Researcher: The target is a TorD family molecular chaperone from the Terrabacteria group, possibly a single domain of the protein.

Its sequence is: MNDTILSIKEEATGREVAYALLGRLFERELGVEDALSIGGGEGGHALRAFAQAGIAPESANRVAATLVACDEGLVERVAIEYARLFCGHDRIYANASCWLSDRPRLMGDAWRDVLDCYHDEGLVPREEDIWLADHVGAELYFASVLSGRVARSGSANTANSFPDVLVNYLGTHVMTWIPRFFDRVAADPRAEFYADAARVGSEFLRVDAQMLGIDVCLAGLEGRIEEVRR

The starting design, an 83-residue minibinder, is: MKLYLVFGKDPNNHNGRVFDEDGKQVGYVKDYLFPLVIFVQYEDEIYSFFFPKSYTREELAEEFAKKLSEAIGEEVETEVIIR

Predicted starting complex, target first:
Amino acid sequence: MNDTILSIKEEATGREVAYALLGRLFERELGVEDALSIGGGEGGHALRAFAQAGIAPESANRVAATLVACDEGLVERVAIEYARLFCGHDRIYANASCWLSDRPRLMGDAWRDVLDCYHDEGLVPREEDIWLADHVGAELYFASVLSGRVARSGSANTANSFPDVLVNYLGTHVMTWIPRFFDRVAADPRAEFYADAARVGSEFLRVDAQMLGIDVCLAGLEGRIEEVRR
Amino acid sequence: MKLYLVFGKDPNNHNGRVFDEDGKQVGYVKDYLFPLVIFVQYEDEIYSFFFPKSYTREELAEEFAKKLSEAIGEEVETEVIIR
């Protein structure tokens, strides 16, 4: 426990950047300016750090290279890939309610549970984003927010609950389905850019769960493979 | 059946929500780089439909009703609401 809490605080800034990067990559399509800003900034730094740490190094380097070389033609190709993977008839569902319910659901129990968590932490989704509260992008962004709170809590706040809130959140709302989501994307023959991004995400989440002492529940989620293919 | 497509006042923001007659949200409209996409739950399925970005909100609502009607085998009417 104490070693885990110290590790959480020591790694919190890096975790904040990592979750923000992964959340943004899957939240929506990339425009040219977004891609260049991410690749040339803290996101690119995070990808190179992943590669140096052995976290999906070939994939991390390809994602970084794509982002810094982005132009309108590449944006079009990646946007088409996004639509085929996440929006079309044979899509991979990107919401927790589709993965954690007995059938794919919009705004199911998982959605309500995570929305309540956001509200408990003082976050109110925009009206046009309420149904997306359990989207992979939103849940990863919230992990980034919680990591940032840990990073800025300082030693004078050692009794505060921020590390416990982060660990409980990750164990309840992220590690229960998002590793499986990333694995499914990485294995999809339609995926190229997003396969690399998902492999980075999958390996990062497993490393982070191990560092935080969180069990990744893959066996229960594998029993829902037929739901995912719908 | 009748569904309501609710949009904000900014005409350049095509994101929206889809409600049924009981006021329950059953879907949403997403404004992507190239298509508009409507996701809607009907019974145990989540349908998705692609539309050109050039559609007006009324054209979108009309074509959505037509496509959903074909998919589920029922008459669908739609109404646009701006708030």

What is the site like?

Modeller: It combines a helical surface, including the target's E76, A79, A83 and C87, with loops carrying E29, R91, R103 to M107, W131 and L132. The binder meets it with strands and their connecting loops. All structures and binding effects here are computed, not measured. Each variant is compared with the reference, the best design up to that point.

Researcher: What does F39L do in the binder's fourth strand?

Modeller: It is predicted to diminish binding sharply. F39 lies against the target's C87 and R91, whereas leucine touches L106 instead, and the hydrogen bond from binder S48 to R91 disappears. The broad ring may help hold R91 in place.

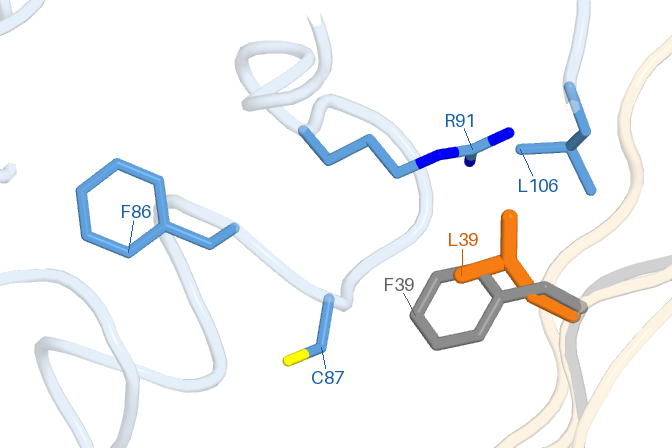
Binder F39L near target F86, C87, R91 and L106, with the old side chain gray, the new one orange and target residues blue. These views use one predicted model apiece and draw its polar contacts as dashes; the description keeps to bonds found in a majority of the models.

Researcher: And F34L/I46Q, in a loop and the fifth strand?

Modeller: That variant scores far below the reference. F34 originally rests on the target's E76 and A79, while I46 sits among Y93, P104, R105 and L106. The variant's placement is too uncertain to describe new contacts. A polar glutamine could suit that greasy niche poorly, but the two substitutions cannot be separated.

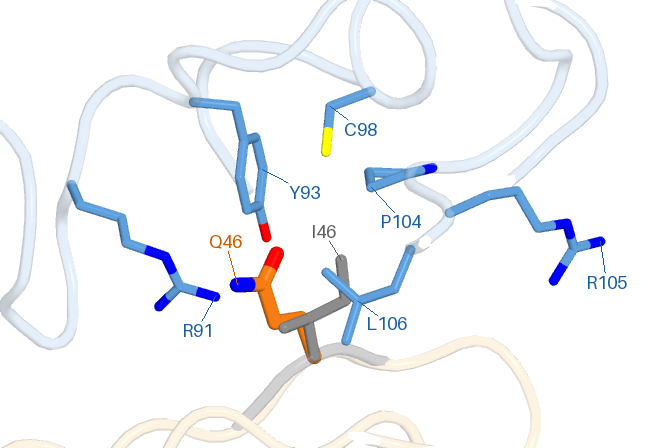
I46Q, laid onto the earlier design's pose, near target R91, Y93 and P104 to L106.

Researcher: How about R17L/E45A, in the second and fifth strands?

Modeller: Predicted binding is essentially unchanged. R17 forms a salt bridge with the target's E127 and leans on W131; leucine only grazes E128 and W131. Binder position 45 has no lasting contact either way. The salt bridge seems dispensable, and the starting design remains the reference.

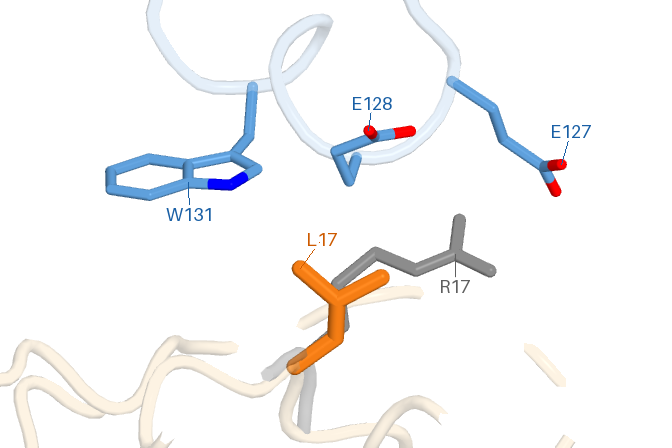
R17L beside target E127, E128 and W131.

Researcher: What happens with F34Y/E45R?

Modeller: It is expected to be a stronger binder and becomes the reference. Tyrosine keeps the ring against the target's E76 and A79, adding a hydroxyl that may suit this partly polar surface. R45 just brushes the target's H89. The contacts change too little to say which substitution helps.

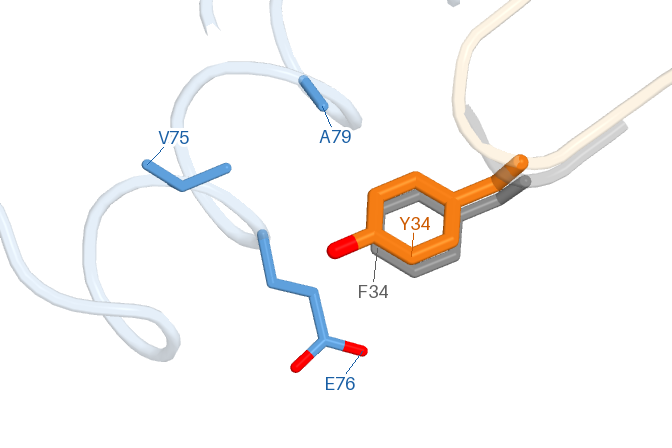
F34Y beside target V75, E76 and A79.

Researcher: And Y34N at that loop position?

Modeller: This scores below the new reference. Asparagine only skims the target's E29 and A79, where tyrosine lay against E76 and A79. Polarity alone apparently cannot replace the ring's surface, so Y34 stays.

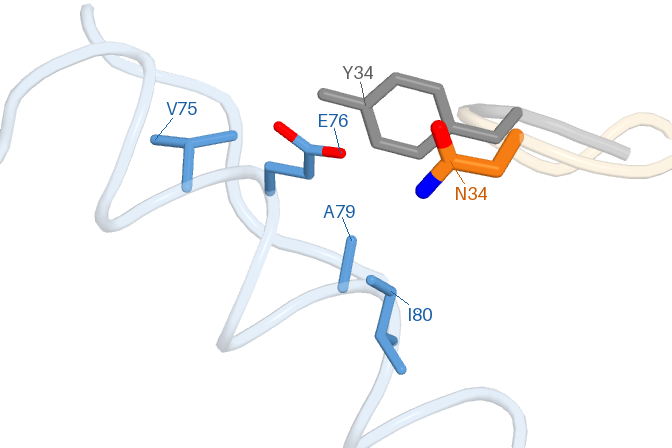
Y34N near target V75, E76, A79 and I80.

Researcher: What about K30E in the third strand?

Modeller: A much weaker binder is expected. K30 lightly touches the target's L132, while glutamate settles against I130. Binder R17 loses its salt bridge to E127, and both it and binder Y28 leave W131. A negative charge may be unwelcome near this acidic target loop, which includes E127, E128 and D129.

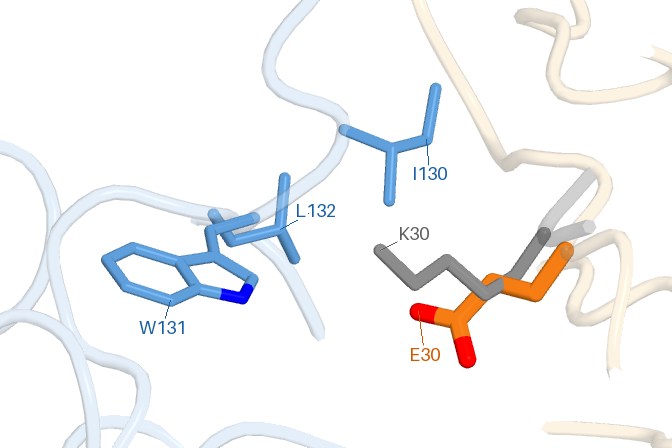
K30E near target I130, W131 and L132.

Researcher: How does N13Q/I46V fare, in a loop and the fifth strand?

Modeller: The pair is predicted to diminish binding. The longer glutamine loses N13's hydrogen bond to the target's E128. Valine keeps the backbone hydrogen bond to R91 and the contacts with P104 to L106, but no longer reaches Y93. Either loss could matter.

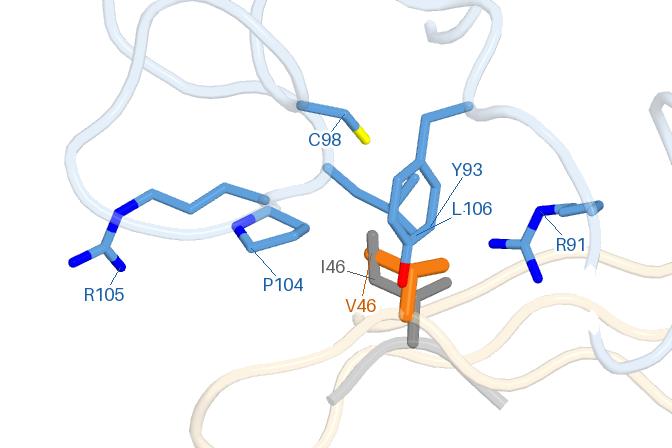
I46V among target R91, Y93 and P104 to L106.

Researcher: And F39L, now with F34Y/E45R present?

Modeller: It scores far below the reference here too. Leucine retains the target's R91 but gives up C87, and binder S48 again loses its hydrogen bond to R91. That repeated loss supports the idea that phenylalanine organizes this patch.

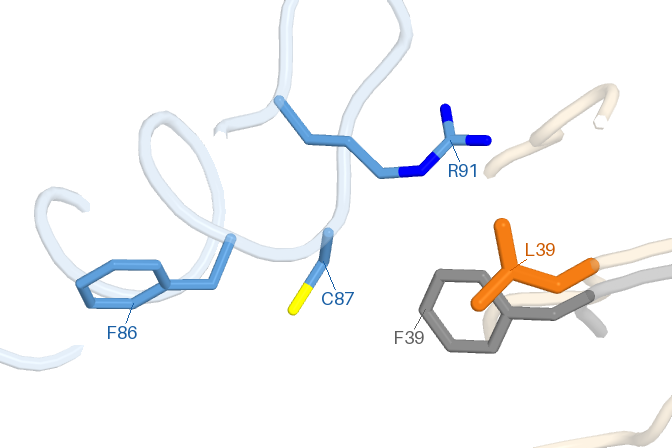
F39L beside target F86, C87 and R91.

Researcher: What does the loop substitution L33V do?

Modeller: It is expected to make a weaker binder. Both residues touch the target's E29 and hydrogen-bond to it through their backbone, so the contacts offer no explanation. Valine branches closer to the backbone and might strain the loop.

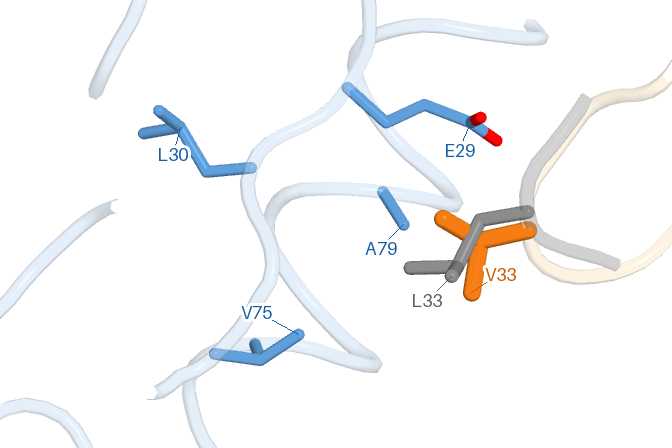
L33V near target E29, L30, V75 and A79.

Researcher: And G27W in the third strand?

Modeller: Predicted binding falls steeply. Glycine sits just within reach of the target's L106 and M107, yet tryptophan only grazes L106. Meanwhile, binder Q25 comes off M107 and binder Y28 comes off L106. The bulky ring probably displaces its neighbours without finding a pocket.

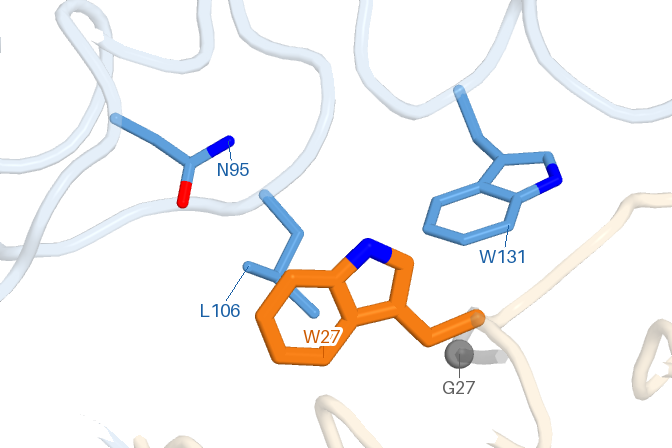
G27W near target N95, L106 and W131.

Researcher: What about R17P in the second strand?

Modeller: It is predicted to boost binding, and the reference now carries R17P/F34Y/E45R. Proline abandons the salt bridge with the target's E127 but stays against W131. Since the leucine variant brought no gain, removing the charge seems insufficient. Proline's compact ring may fit the tryptophan better or steady the local backbone.

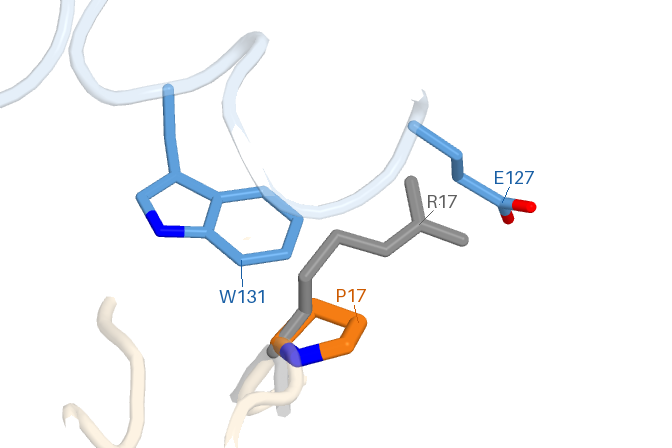
R17P beside target E127 and W131.

Researcher: How does Q41E behave in the fourth strand?

Modeller: It scores about level with the reference and is not carried forward. Like glutamine, glutamate lies against the target's L106 and hydrogen-bonds to its backbone. It adds a salt bridge with R103, but the cost of stripping water from the charges may cancel that benefit.

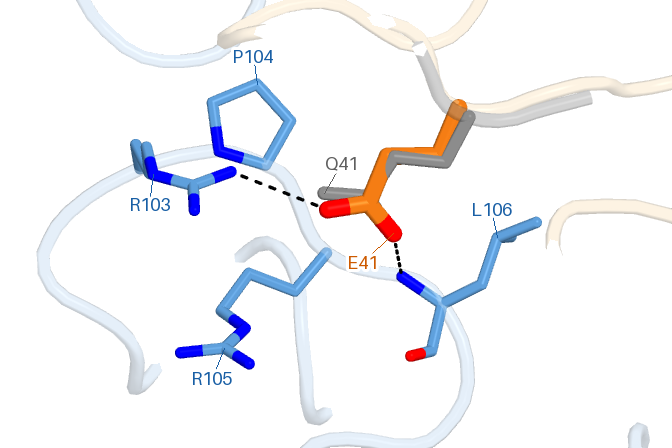
Q41E beside target R103, P104, R105 and L106.

Researcher: And I46L/F50W, both in the fifth strand?

Modeller: Together they are predicted to diminish binding greatly. Leucine touches the target's Y93 and L106 but loses P104, R105 and the backbone hydrogen bond to R91. Tryptophan keeps phenylalanine's contacts with A83, C87 and G88, adding a hydrogen bond to the C87 backbone. The losses make position 46 the likelier cause, though neither substitution appears alone.

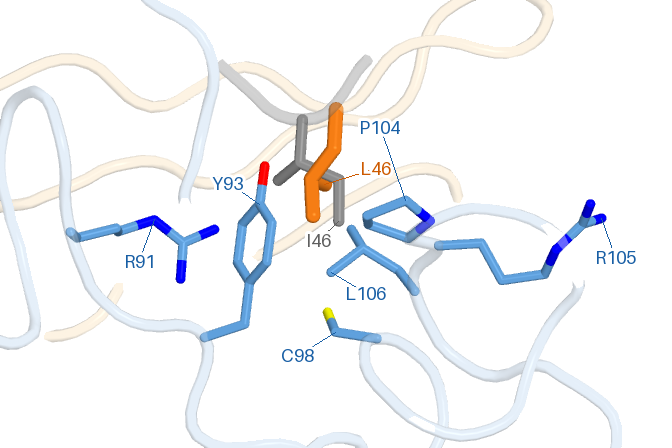
I46L among target R91, Y93 and P104 to L106.

Researcher: What does P17R/K30Q do?

Modeller: The result scores below the reference. Arginine trades proline's contact with the target's W131 for I130 and a hydrogen bond to the D129 backbone. Glutamine leaves L132 and only brushes the target's R28, I130 and W131. Binder Q25 and Y28 also lose W131. Undoing the proline plausibly contributes, but glutamine's share is unknown.

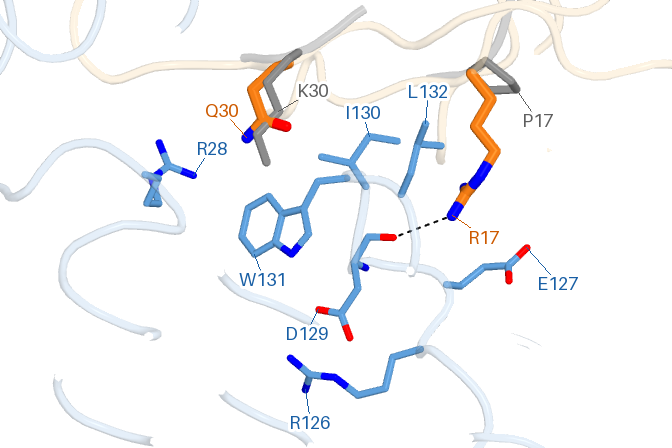
P17R/K30Q near target R28, E127, D129, I130, W131 and L132.

Researcher: And Y28W in the third strand?

Modeller: Expect a much weaker binder. Tyrosine spans the target's W131 and L132, whereas tryptophan touches M107 and W131. Binder P17 and Q25 lose W131, and N13 loses its hydrogen bond to E128. The larger ring seems to unsettle the whole cluster.

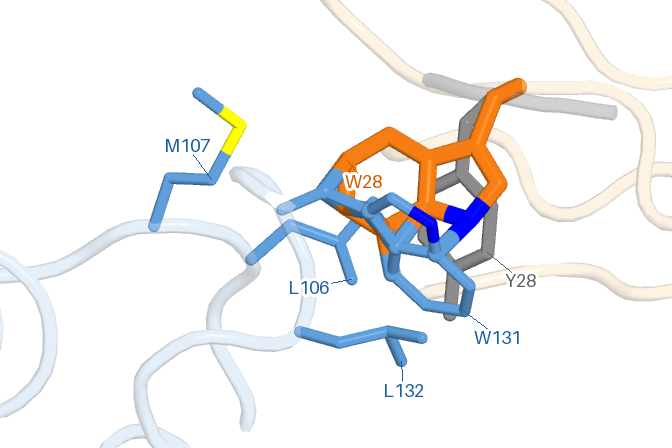
Y28W near target L106, M107, W131 and L132.

Researcher: Which design is best overall?

Modeller: The one carrying R17P/F34Y/E45R. It scores far above the start, with a confidently predicted interface.

Its sequence is: MKLYLVFGKDPNNHNGPVFDEDGKQVGYVKDYLYPLVIFVQYEDRIYSFFFPKSYTREELAEEFAKKLSEAIGEEVETEVIIR

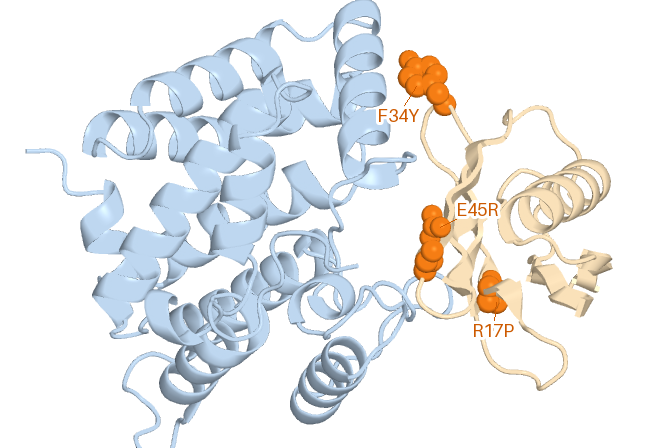
The final complex, with the target pale blue, the binder pale orange and side chains that differ from the start as orange spheres.

Researcher: So what does this target want from a binder?

Modeller: The predictions favor well-fitted aromatic rings: binder F39 against the target's C87 and R91, Y34 against E76 and A79, and Y28 against W131 and L132. Binder Y32 and F50 also cover the helical surface, though neither is varied alone. Around the target's W131 loop, they favor compact proline at binder position 17 and lysine at 30. Leucine is preferred at 33, and position 27 does better with glycine than with bulk.

Isoleucine appears to suit position 46, against the target's P104 to L106, although that evidence comes from paired substitutions. Polar support comes from binder N13 to E128, Q41 to the L106 backbone, D44 to R103 and R105, and S48 to C87 and R91.

The predictions argue against removing the rings at 34 or 39, putting tryptophan at 27 or 28, or placing a negative charge at 30. An extra salt bridge need not raise predicted binding; preserving the fit of neighbouring side chains seems to matter more.